# Refining an antibody against a bacterial response regulator

The target is a response regulator from Halalkalibacter oceani, possibly just one domain of the full protein. The antibody site spans a largely helical surface, an adjoining loop and a strand, where hydrophobic side chains lie among charged ones.

Target sequence: MERILICDDSRFIRSVLKDIFVKLGHTVIDEVSNGAEAIQAYEYYQPSLVTLDLEMPGIDGIRALQLLVTSFPKAKVIIISGNRNKELLFESLRSGAKYYISKPVTEDKIIDAFRKLNISTS

The binder is an antibody Fv, with heavy (HC) and light (LC) variable domains numbered sequentially along each chain.

Starting sequences: VH: EVQLVQSGAEVKKPGESLRISCKGSGYDLDNYFIEWVRQMPGKGLEWMGDIFIDMDLLTYSPSFQGHVTISADKSISTAYLQWSSLKASDTAMYYCARPGRAGYDYKSYWGQGTLVTVSS VL: DIVMTQTPLSLPVTPGEPASISCKSSQSLLMKQLGQNRLTWYLQKPGQSPQLLIYWASNRASGVPDRFSGSGSGTDFTLKISRVEAEDVGVYYCQNTLSLTRTFGQGTKLEIK

Predicted starting complex, target first:
């Protein structure tokens, strides 16, 4: 059972992710809408998993990823992205993201990612 | 400590197939890139391509696309470089490497190299 | 692909003297989102695998002596050795570490006169 922090500036996307994660037997311990909040929430809650949107306004997504993994080397971060910029996606993986999920987010995509990461889907 | 251990030297003839390996060991090696680099005798380093072990994400240098196959087996932390039909011009030292990661460590790890000799 | 051009290709140096190696890229290596120049320097000593010297144009890797320094931005980069020692012999490579295709320069062979 994972304790999940959701970081996305879209309330709609956060709601979709939360519904899927709860259905799969996990806990969403907090939702944040920017990188600064993600760092603070991570420090406070010590989540087992973070989902992070790359398309937050400005450079917040990739900078938040770098700060998270630098400050918390054991952080497990899954990238959520509708971005077709392959270079930014590869950079996030090179920076320490564990996986990525393309938008639109679906239950099947989450299940596939969790299985590859050995995270429960029951 | 992180280590990349490559398979041993190979002596082959033109037209033969070959697969060489790069096995990672040490701390958590999941979710990382492995790069392949060629060095022909007396020449410089040439970047061939990379693979992100946990996903089907590959990049080939245009010079090598279609000429080699990069693959991996996550269950044994191993990346592969493969030729279906070797040429004499494939004679070279081949290195695998794990590039540095900004959020984890900024260290570059290199295998010891695999010498491939292709001659009749 | 981004072409990386090193000069000189051969660099004979007297021990104790400075050395300087130029690396030019055909396109900017600045990652604007993070403000980092994604240029990496390696040393390959005779008979060895390459070893990391400098990352992001100017940051020394752990264990690299402070006589090594990197500078530059955009398309023009320089590696300097303030006082060359015998152990510095080998081939120095710059690498584009911005793009998907992570091309190397041709190498600069540093030799002791």
């Amino acid at each position: 059972m994972e304790r999940i922090l959701i970081c996305d500036d879209s309330r709609f996307i956060r709601s979709v992710l939360k519904d899927i994660f709860v259905k799969l037997g996990h806990t969403v311990i907090d939702e944040v809408s920017n990188g600064a909040e993600a760092i603070q929430a991570y420090e406070y809650y010590q989540p087992s998993l973070v989902t992070l949107d790359l398309e937050m306004p400005g450079i917040d997504g990739i900078r938040a990823l770098q700060l998270l993994v630098t400050s918390f080397p054991k952080a497990k971060v899954i990238i959520i992205s509708g971005n077709r910029n392959k270079e930014l996606l590869f950079e996030s993986l090179r920076s320490g993201a564990k996986y990525y999920i393309s938008k639109p987010v679906t239950e099947d995509k989450i299940i596939d990612a969790f299985r590859k990461l050995n995270i429960s889907t029951s | 400590e992180v280590q990349l251990v490559q398979s041993g030297a190979e002596v082959k003839k033109p037209g033969e197939s070959l697969r060489i390996s790069c096995k990672g060991s040490g701390y958590d090696l999941d979710n990382y890139f492995i790069e392949w680099v060629r060095q022909m005798p007396g020449k410089g380093l040439e970047w061939m391509g990379d693979i992100f072990i946990d996903m089907d994400l590959l990049t080939y240098s245009p010079s090598f696309q279609g000429h080699v196959t990069i693959s991996a087996d996550k269950s044994i932390s191993t990346a592969y470089l493969q030729w279906s039909s070797l040429k004499a011009s494939d004679t070279a030292m081949y290195y695998c490497a794990r590039p540095g990661r900004a959020g984890y460590d900024y260290k570059s790890y290199w295998g010891q190299g695999t010498l491939v000799t292709v001659s009749s | 692909d981004i072409v990386m051009t090193q000069t000189p290709l051969s660099l004979p140096v007297t021990p104790g003297e400075p050395a300087s190696i130029s690396c030019k890229s055909s396109q900017s290596l600045l990652m604007k989102q993070l403000g980092q120049n994604r240029l990496t320097w390696y040393l390959q000593k005779p008979g060895q695998s390459p070893q990391l010297l400098i990352y992001w144009a100017s940051n020394r890797a752990s264990g690299v002596p402070d006589r090594f320094s990197g500078s530059g931005s955009g398309t023009d980069f320089t590696l300097k050795i303030s006082r060359v020692e015998a152990e510095d012999v080998g081939v120095y490579y710059c690498q584009n570490t911005l793009s998907l295709t992570r091309t190397f320069g041709q190498g600069t062979k540093l030799e002791i006169k």

All structures and binding effects here are computed, not measured. Each variant is built on the running best, initially the starting design, and compared with it. Antibody residues carry HC or LC, and the residues they contact belong to the target.

## HC Phe33Leu/Met55Glu/Gly103Phe

HC Phe33 packs against target Phe90, Leu93 and Arg94, HC Met55 rests on Tyr99 and Tyr100, and HC Gly103 grazes Val69, Thr70 and Pro73.

Replacing all three is predicted to be very harmful. No reliable binding geometry emerges, so new contacts cannot be read. Lost aromatic surface, an added charge and crowding are all possible causes.

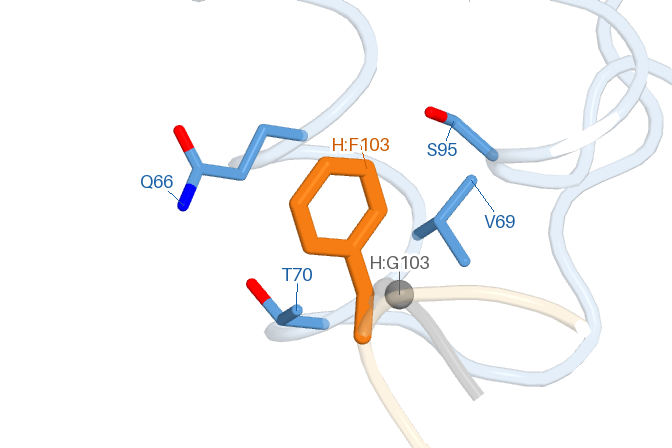
HC Gly103Phe near target Gln66, Val69, Thr70 and Ser95, with the old side chain gray, the new one orange and target residues blue. Here and below, any dashes link polar atoms that lie close in one sampled model; the discussion ignores those that don't recur across predictions.

## HC Asp54Gln

HC Asp54, in CDR-H2, only brushes target Tyr99 and Lys116.

Glutamine is predicted to boost binding and joins the running best. It packs against Tyr99 and Leu117, while neighboring HC Met55 gains contact with Leu93. A longer, uncharged side chain probably reaches this hydrophobic surface more easily than a short carboxylate.

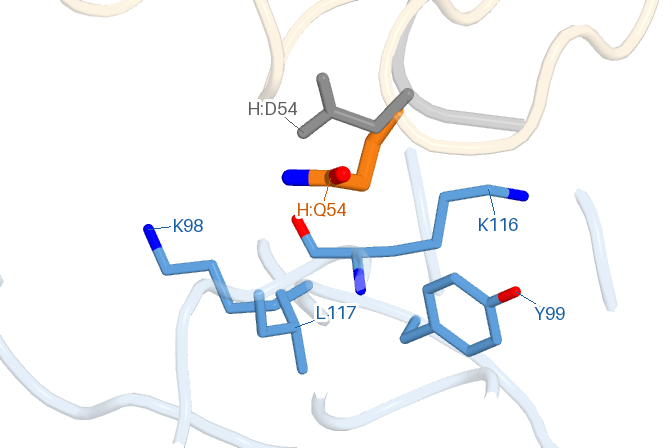
HC Asp54Gln with target Lys98, Tyr99, Lys116 and Leu117.

## HC Asn31Asp/Phe33Gln and LC Gln36Tyr

HC Asn31 lies against target Lys98, HC Phe33 covers Phe90, Leu93 and Arg94, and LC Gln36 lightly touches Gln66.

This variant comes out far behind in the prediction, and its placement on the target is uncertain. A polar amide is probably a poor substitute for the HC Phe33 ring, though the other replacements may contribute.

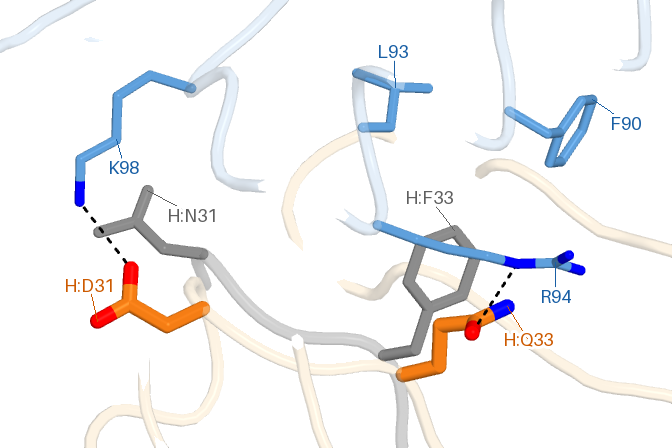
HC Phe33Gln/Asn31Asp with target Phe90, Leu93, Arg94 and Lys98.

## HC Gln54His/Arg101Thr and LC Leu34Met

HC Gln54 packs on target Tyr99 and Leu117. HC Arg101 contacts Gly96 and hydrogen-bonds to its backbone, despite the positive charge of Lys98 nearby. LC Leu34 meets Ile62 and Arg63.

The combination is predicted to diminish binding sharply. The histidine and threonine make only glancing contacts, and the methionine trades Ile62 for Gln66. Any relief of charge repulsion seems outweighed by lost packing.

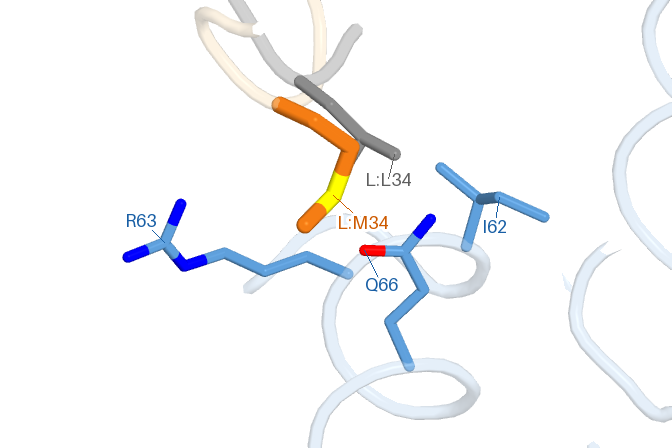
LC Leu34Met with target Ile62, Arg63 and Gln66.

## HC Asn31Thr/Phe52Tyr/Tyr104Glu

HC Asn31 contacts target Lys98 and HC Phe52 contacts Leu93, while HC Tyr104 has no consistent partner.

Together these replacements are predicted to be helpful, and all are carried forward. HC Tyr52 retains Leu93, adds packing on Lys98 and hydrogen-bonds to the backbone of Ala97 and Lys98. HC Thr31 stays on Lys98, and HC Glu104 has no lasting contact. Elsewhere, HC Gln54 bonds to the Lys116 backbone and LC Trp56 meets Gln66. The tyrosine hydroxyl is an appealing explanation, but it is never tested alone.

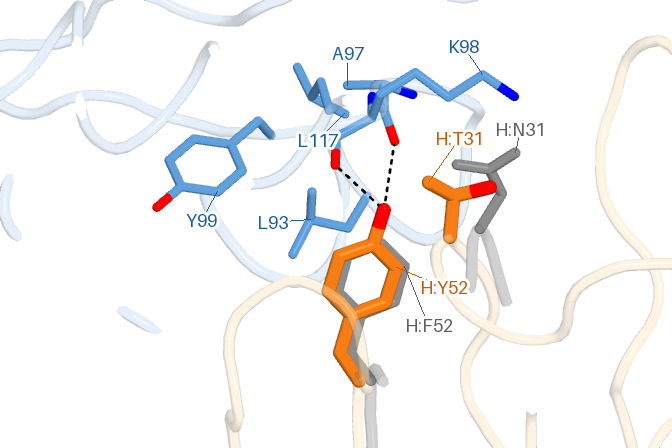
HC Phe52Tyr/Asn31Thr with target Leu93, Ala97, Lys98, Tyr99 and Leu117.

## LC Met31Phe

LC Met31, in CDR-L1, packs against target Glu91.

Phenylalanine is predicted to be harmless but no real gain, so methionine stays. The ring keeps Glu91 and also reaches Ile62. There appears to be room here, yet an extra contact need not improve a design.

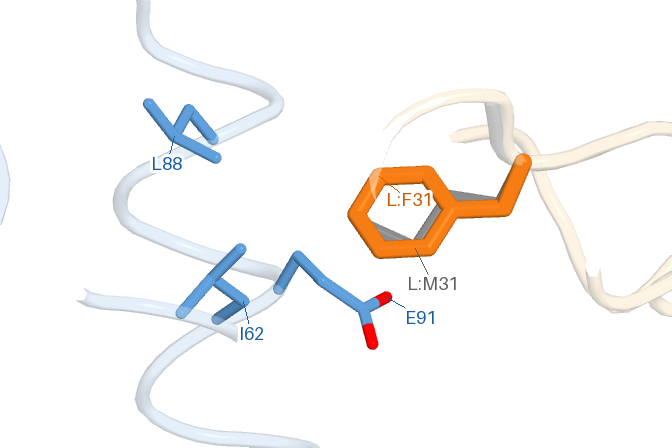
LC Met31Phe with target Ile62, Leu88 and Glu91.

## HC Phe33Tyr

This replacement adds a hydroxyl to the ring that sits on target Phe90, Leu93 and Arg94.

Predicted binding drops steeply. The tyrosine packs on Arg94 and hydrogen-bonds to it, but loses Phe90 and Leu93, and HC Gln54 loses Leu117. The hydroxyl probably pulls the ring off its hydrophobic patch, at a cost the new bond cannot repay. The same chemical change accompanied a gain at HC position 52, so surroundings matter.

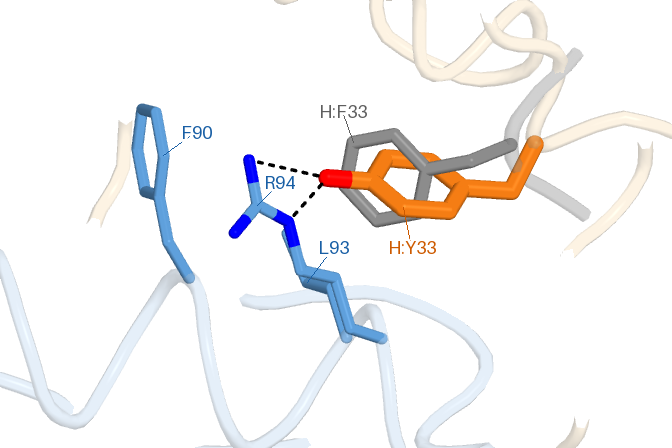
HC Phe33Tyr with target Phe90, Leu93 and Arg94.

## HC Gly103Phe and LC Gln33Phe/Gln36Thr

HC Gly103 skims target Val69, Thr70 and Pro73. LC Gln33 packs on Asp60 and Ile62, and LC Gln36 hydrogen-bonds to Gln66.

The prediction puts this variant far behind. HC Phe103 does pack on Val69 and Pro73, but LC Phe33 shifts to Leu88, and both LC Thr36 and LC Trp56 are out of contact with Gln66. The added rings may disturb the fit of CDR-L1 and its neighbors.

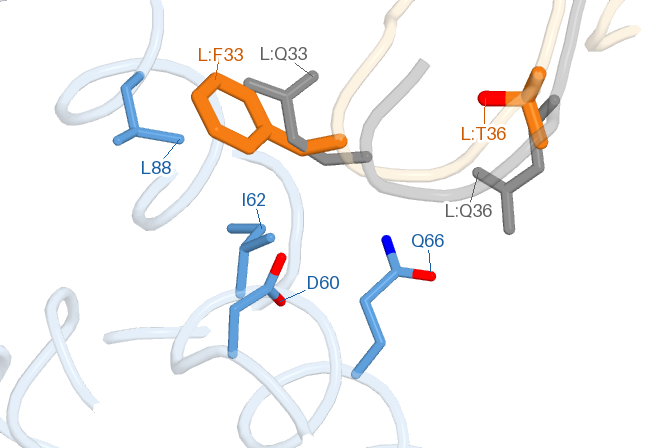
LC Gln33Phe/Gln36Thr with target Asp60, Ile62, Gln66 and Leu88.

## HC Tyr52Arg/Gly103Arg and LC Leu100Phe

HC Tyr52 links target Leu93, Ala97 and Lys98, HC Gly103 lies loosely by Val69, Thr70 and Pro73, and LC Leu100 packs against Lys86, Glu87 and Phe90.

These replacements are predicted to be severely harmful, and the modelled complex is too uncertain to interpret. Added positive charge near target Lys98, or too much bulk, could be responsible.

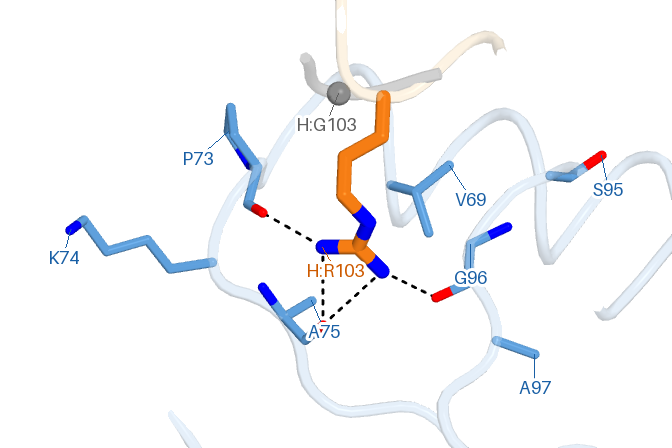
HC Gly103Arg with nearby target residues including Val69, Pro73, Ser95 and Gly96.

## LC Met31Ser/Leu100Arg/Arg102Leu

LC Met31 touches target Glu91, LC Leu100 covers Lys86, Glu87 and Phe90, and LC Arg102 packs against Arg94 despite their shared charge.

Binding is predicted to diminish greatly. LC Ser31 hydrogen-bonds to Glu91, and LC Arg100 makes backbone hydrogen bonds with Glu87 and Arg94. However, it keeps only Phe90 as a packing partner, LC Leu102 hardly reaches Arg94, and HC Leu57 moves from Tyr100 to Leu89. The new polar contacts apparently fail to make up for the altered packing.

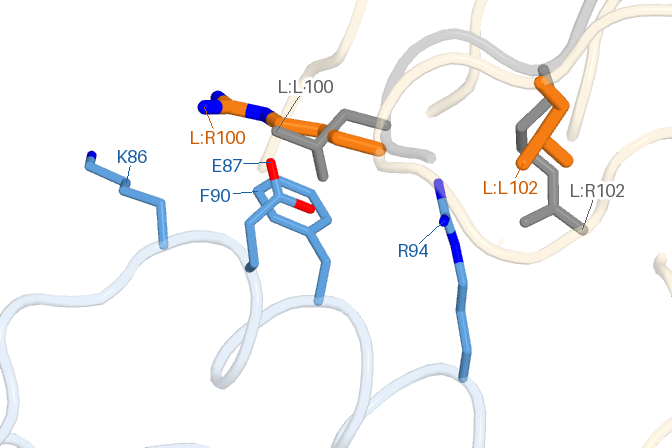
LC Leu100Arg/Arg102Leu with target Lys86, Glu87, Phe90 and Arg94.

## HC Asp50Ser/Tyr106Leu and LC Gln33Tyr

HC Asp50 forms a salt bridge with target Arg94, HC Tyr106 grazes Gln66, and LC Gln33 rests on Asp60 and Ile62.

This variant comes out behind in the prediction. Neither new HC residue holds a contact, and LC Trp56 loses Gln66. LC Tyr33 packs on Ile59, Ile62 and Leu88, and HC Glu104 gains a salt bridge to Lys98. Leaving Arg94 without its acidic partner plausibly outweighs these gains.

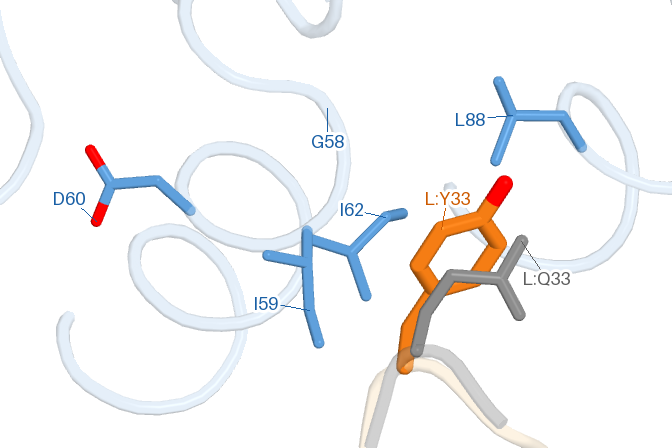
LC Gln33Tyr with target Ile59, Asp60, Ile62 and Leu88.

## LC Leu39Val

LC Leu39 belongs to CDR-L1 but makes no regular contact with the target.

The replacement is predicted to be neutral and is not retained. Valine also stays clear of the target, which probably explains why it matters so little.

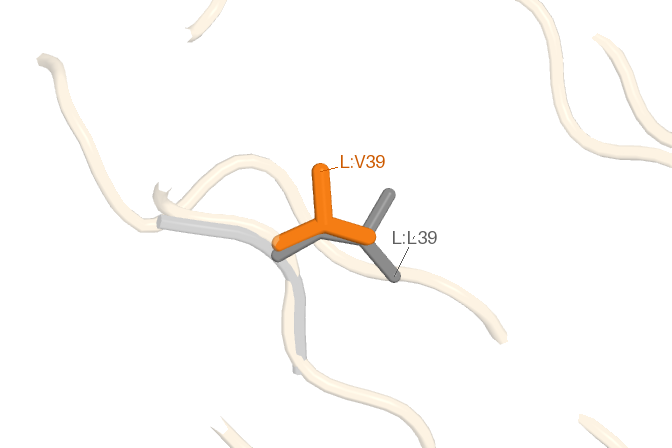
LC Leu39Val, with no target residue close enough to be drawn.

## LC Leu100Ile

Here an isomer replaces the leucine that packs on target Lys86, Glu87 and Phe90.

Predicted binding is essentially unchanged, and leucine remains. Isoleucine preserves that packing and adds a backbone hydrogen bond with Arg94. Similar size and hydrophobicity seem sufficient here.

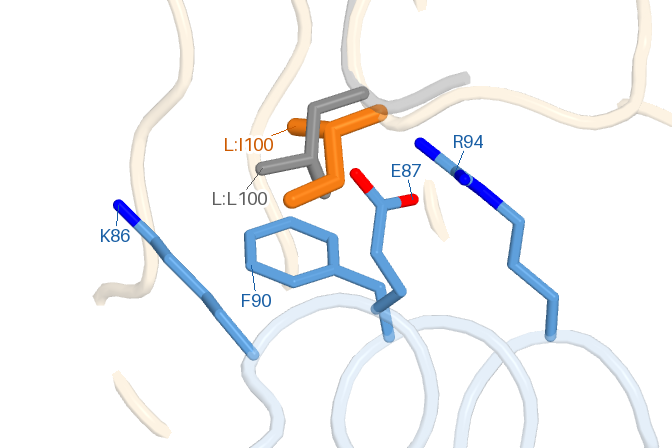
LC Leu100Ile with target Lys86, Glu87, Phe90 and Arg94.

## HC Phe33Gln/Arg101Lys and LC Arg102Leu

HC Phe33 contacts target Phe90, Leu93 and Arg94, HC Arg101 lies on Gly96 near Lys98, and LC Arg102 rests against Arg94.

The set is predicted to be strongly harmful. LC Leu102 still packs on Arg94, but the glutamine and lysine scarcely touch the target. HC Tyr52 loses its hydrogen bonds to the Ala97 and Lys98 backbone, and HC Gln54 loses Leu117. Removing the HC Phe33 ring may unsettle its neighbors, although its effect is not isolated here.

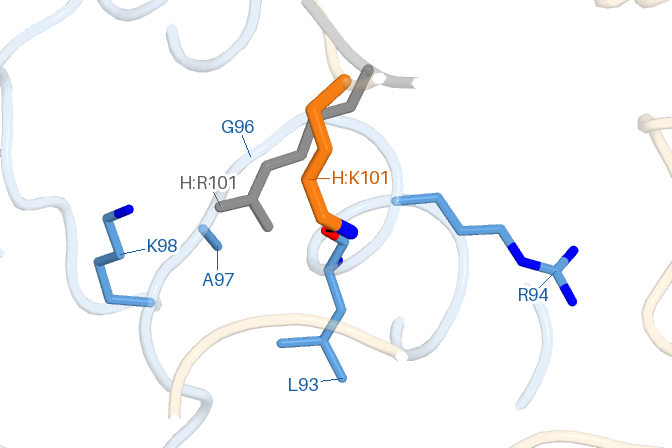
HC Arg101Lys with target Leu93, Arg94, Gly96, Ala97 and Lys98.

## HC Ile53Pro/Ala102Pro/Tyr106Phe

HC Ile53 has no stable target contact. HC Ala102 lies loosely against Gln66, Val69, Thr70 and Ser95, and HC Tyr106 brushes Gln66.

This variant comes out ahead in the prediction and becomes the running best. HC Pro102 packs on Gln66 and Ser95, while HC Pro53 and HC Phe106 have no persistent contact. Framework HC Lys74 loses its hydrogen bond to the Lys116 backbone. Proline restricts backbone motion, so firmer loops may help alongside the new packing, but the credit cannot be divided.

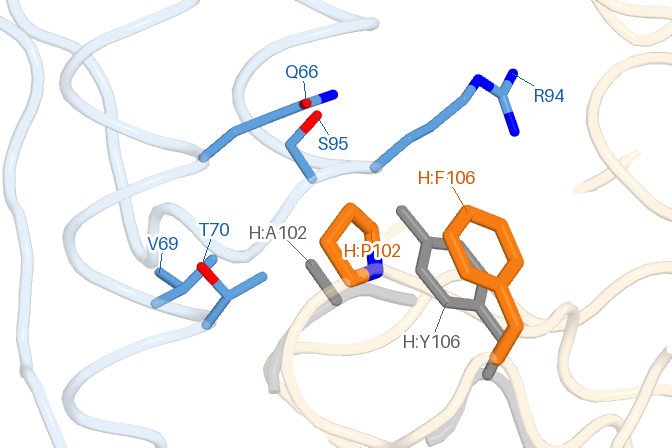
HC Ala102Pro/Tyr106Phe with target Gln66, Val69, Thr70, Arg94 and Ser95.

## HC Met55Phe and LC Leu34Tyr/Leu100Ser

HC Met55 packs on target Leu93, Tyr99 and Tyr100, LC Leu34 on Ile62 and Arg63, and LC Leu100 on Lys86, Glu87 and Phe90.

A large loss of binding is predicted. HC Phe55 keeps the same partners, but LC Tyr34 loses Arg63 and LC Ser100 merely grazes Arg94. HC Thr31 leaves Lys98, and the hydrogen bonds from HC Tyr52 disappear. Serine is probably too small and polar to stand in for leucine, and the larger rings may also shift the interface.

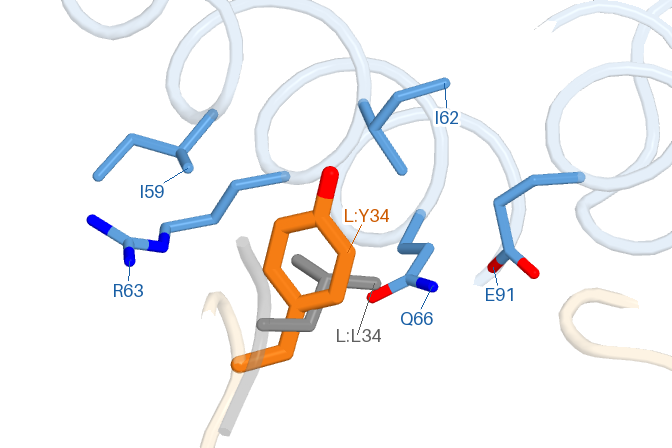
LC Leu34Tyr with target Ile59, Ile62, Arg63, Gln66 and Glu91.

## HC Asp50Leu/Tyr52Asn and LC Leu100Ala

HC Asp50 pairs with target Arg94, HC Tyr52 engages Leu93, Ala97 and Lys98, and LC Leu100 spans Lys86, Glu87 and Phe90.

The combination is predicted to diminish binding heavily. HC Leu50 only skims Phe90, and HC Asn52 only skims Leu93. LC Ala100 keeps Phe90 and makes a backbone hydrogen bond with Glu87, while LC Arg102 stops packing on Arg94. Losing the salt bridge and the tyrosine's contacts together likely accounts for much of the decline.

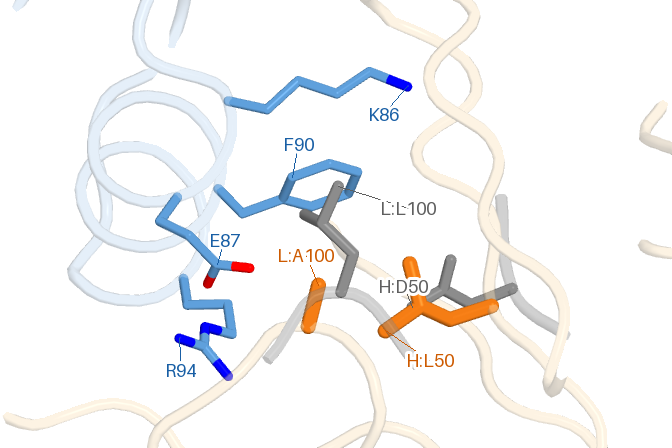
LC Leu100Ala and HC Asp50Leu with target Lys86, Glu87, Phe90 and Arg94.

## What the predictions favor

The overall best design carries HC Asn31Thr/Phe52Tyr/Ile53Pro/Asp54Gln/Ala102Pro/Tyr104Glu/Tyr106Phe and the original LC. It comes out far ahead of the start in the prediction, with a confidently modelled interface.

Final sequences: VH: EVQLVQSGAEVKKPGESLRISCKGSGYDLDTYFIEWVRQMPGKGLEWMGDIYPQMDLLTYSPSFQGHVTISADKSISTAYLQWSSLKASDTAMYYCARPGRPGEDFKSYWGQGTLVTVSS VL: DIVMTQTPLSLPVTPGEPASISCKSSQSLLMKQLGQNRLTWYLQKPGQSPQLLIYWASNRASGVPDRFSGSGSGTDFTLKISRVEAEDVGVYYCQNTLSLTRTFGQGTKLEIK

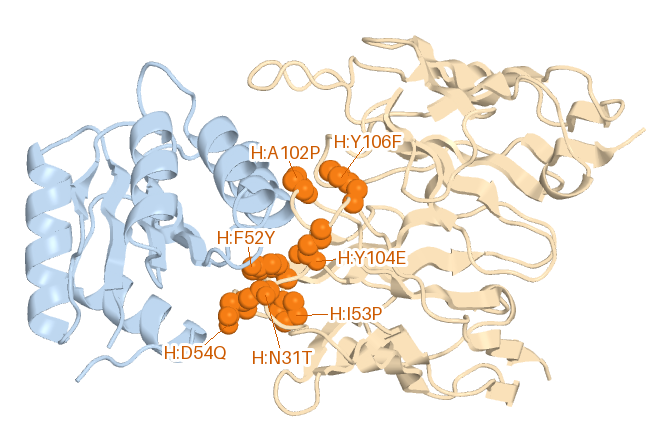
The whole final complex, with the target pale blue, the binder pale orange and side chains that differ from the start as orange spheres.

The predictions favor an interface centered on target Phe90, Leu93 and Arg94, with phenylalanine at HC 33, aspartate at HC 50 for the salt bridge, and leucine or isoleucine at LC 100. Beside this core they favor tyrosine at HC 52 to reach the Ala97 and Lys98 backbone, and the long, neutral HC Gln54 and HC Met55 against Tyr99. HC Pro102 suits the surface at Gln66 and Ser95. On the LC side, the best design keeps LC Leu34 on Ile62, LC Gln36 bonded to Gln66 and LC Arg38 paired with Glu91. The clearest single-replacement evidence favors HC Gln54 over aspartate and HC Phe33 over tyrosine.

The predictions argue against trading hydrophobic packing for hydrogen bonds. Less directly, since these replacements come only in groups, they discourage bulk at HC 103, small or charged side chains at LC 100, and replacing HC Arg101 or LC Arg102 merely because a positive target residue lies nearby.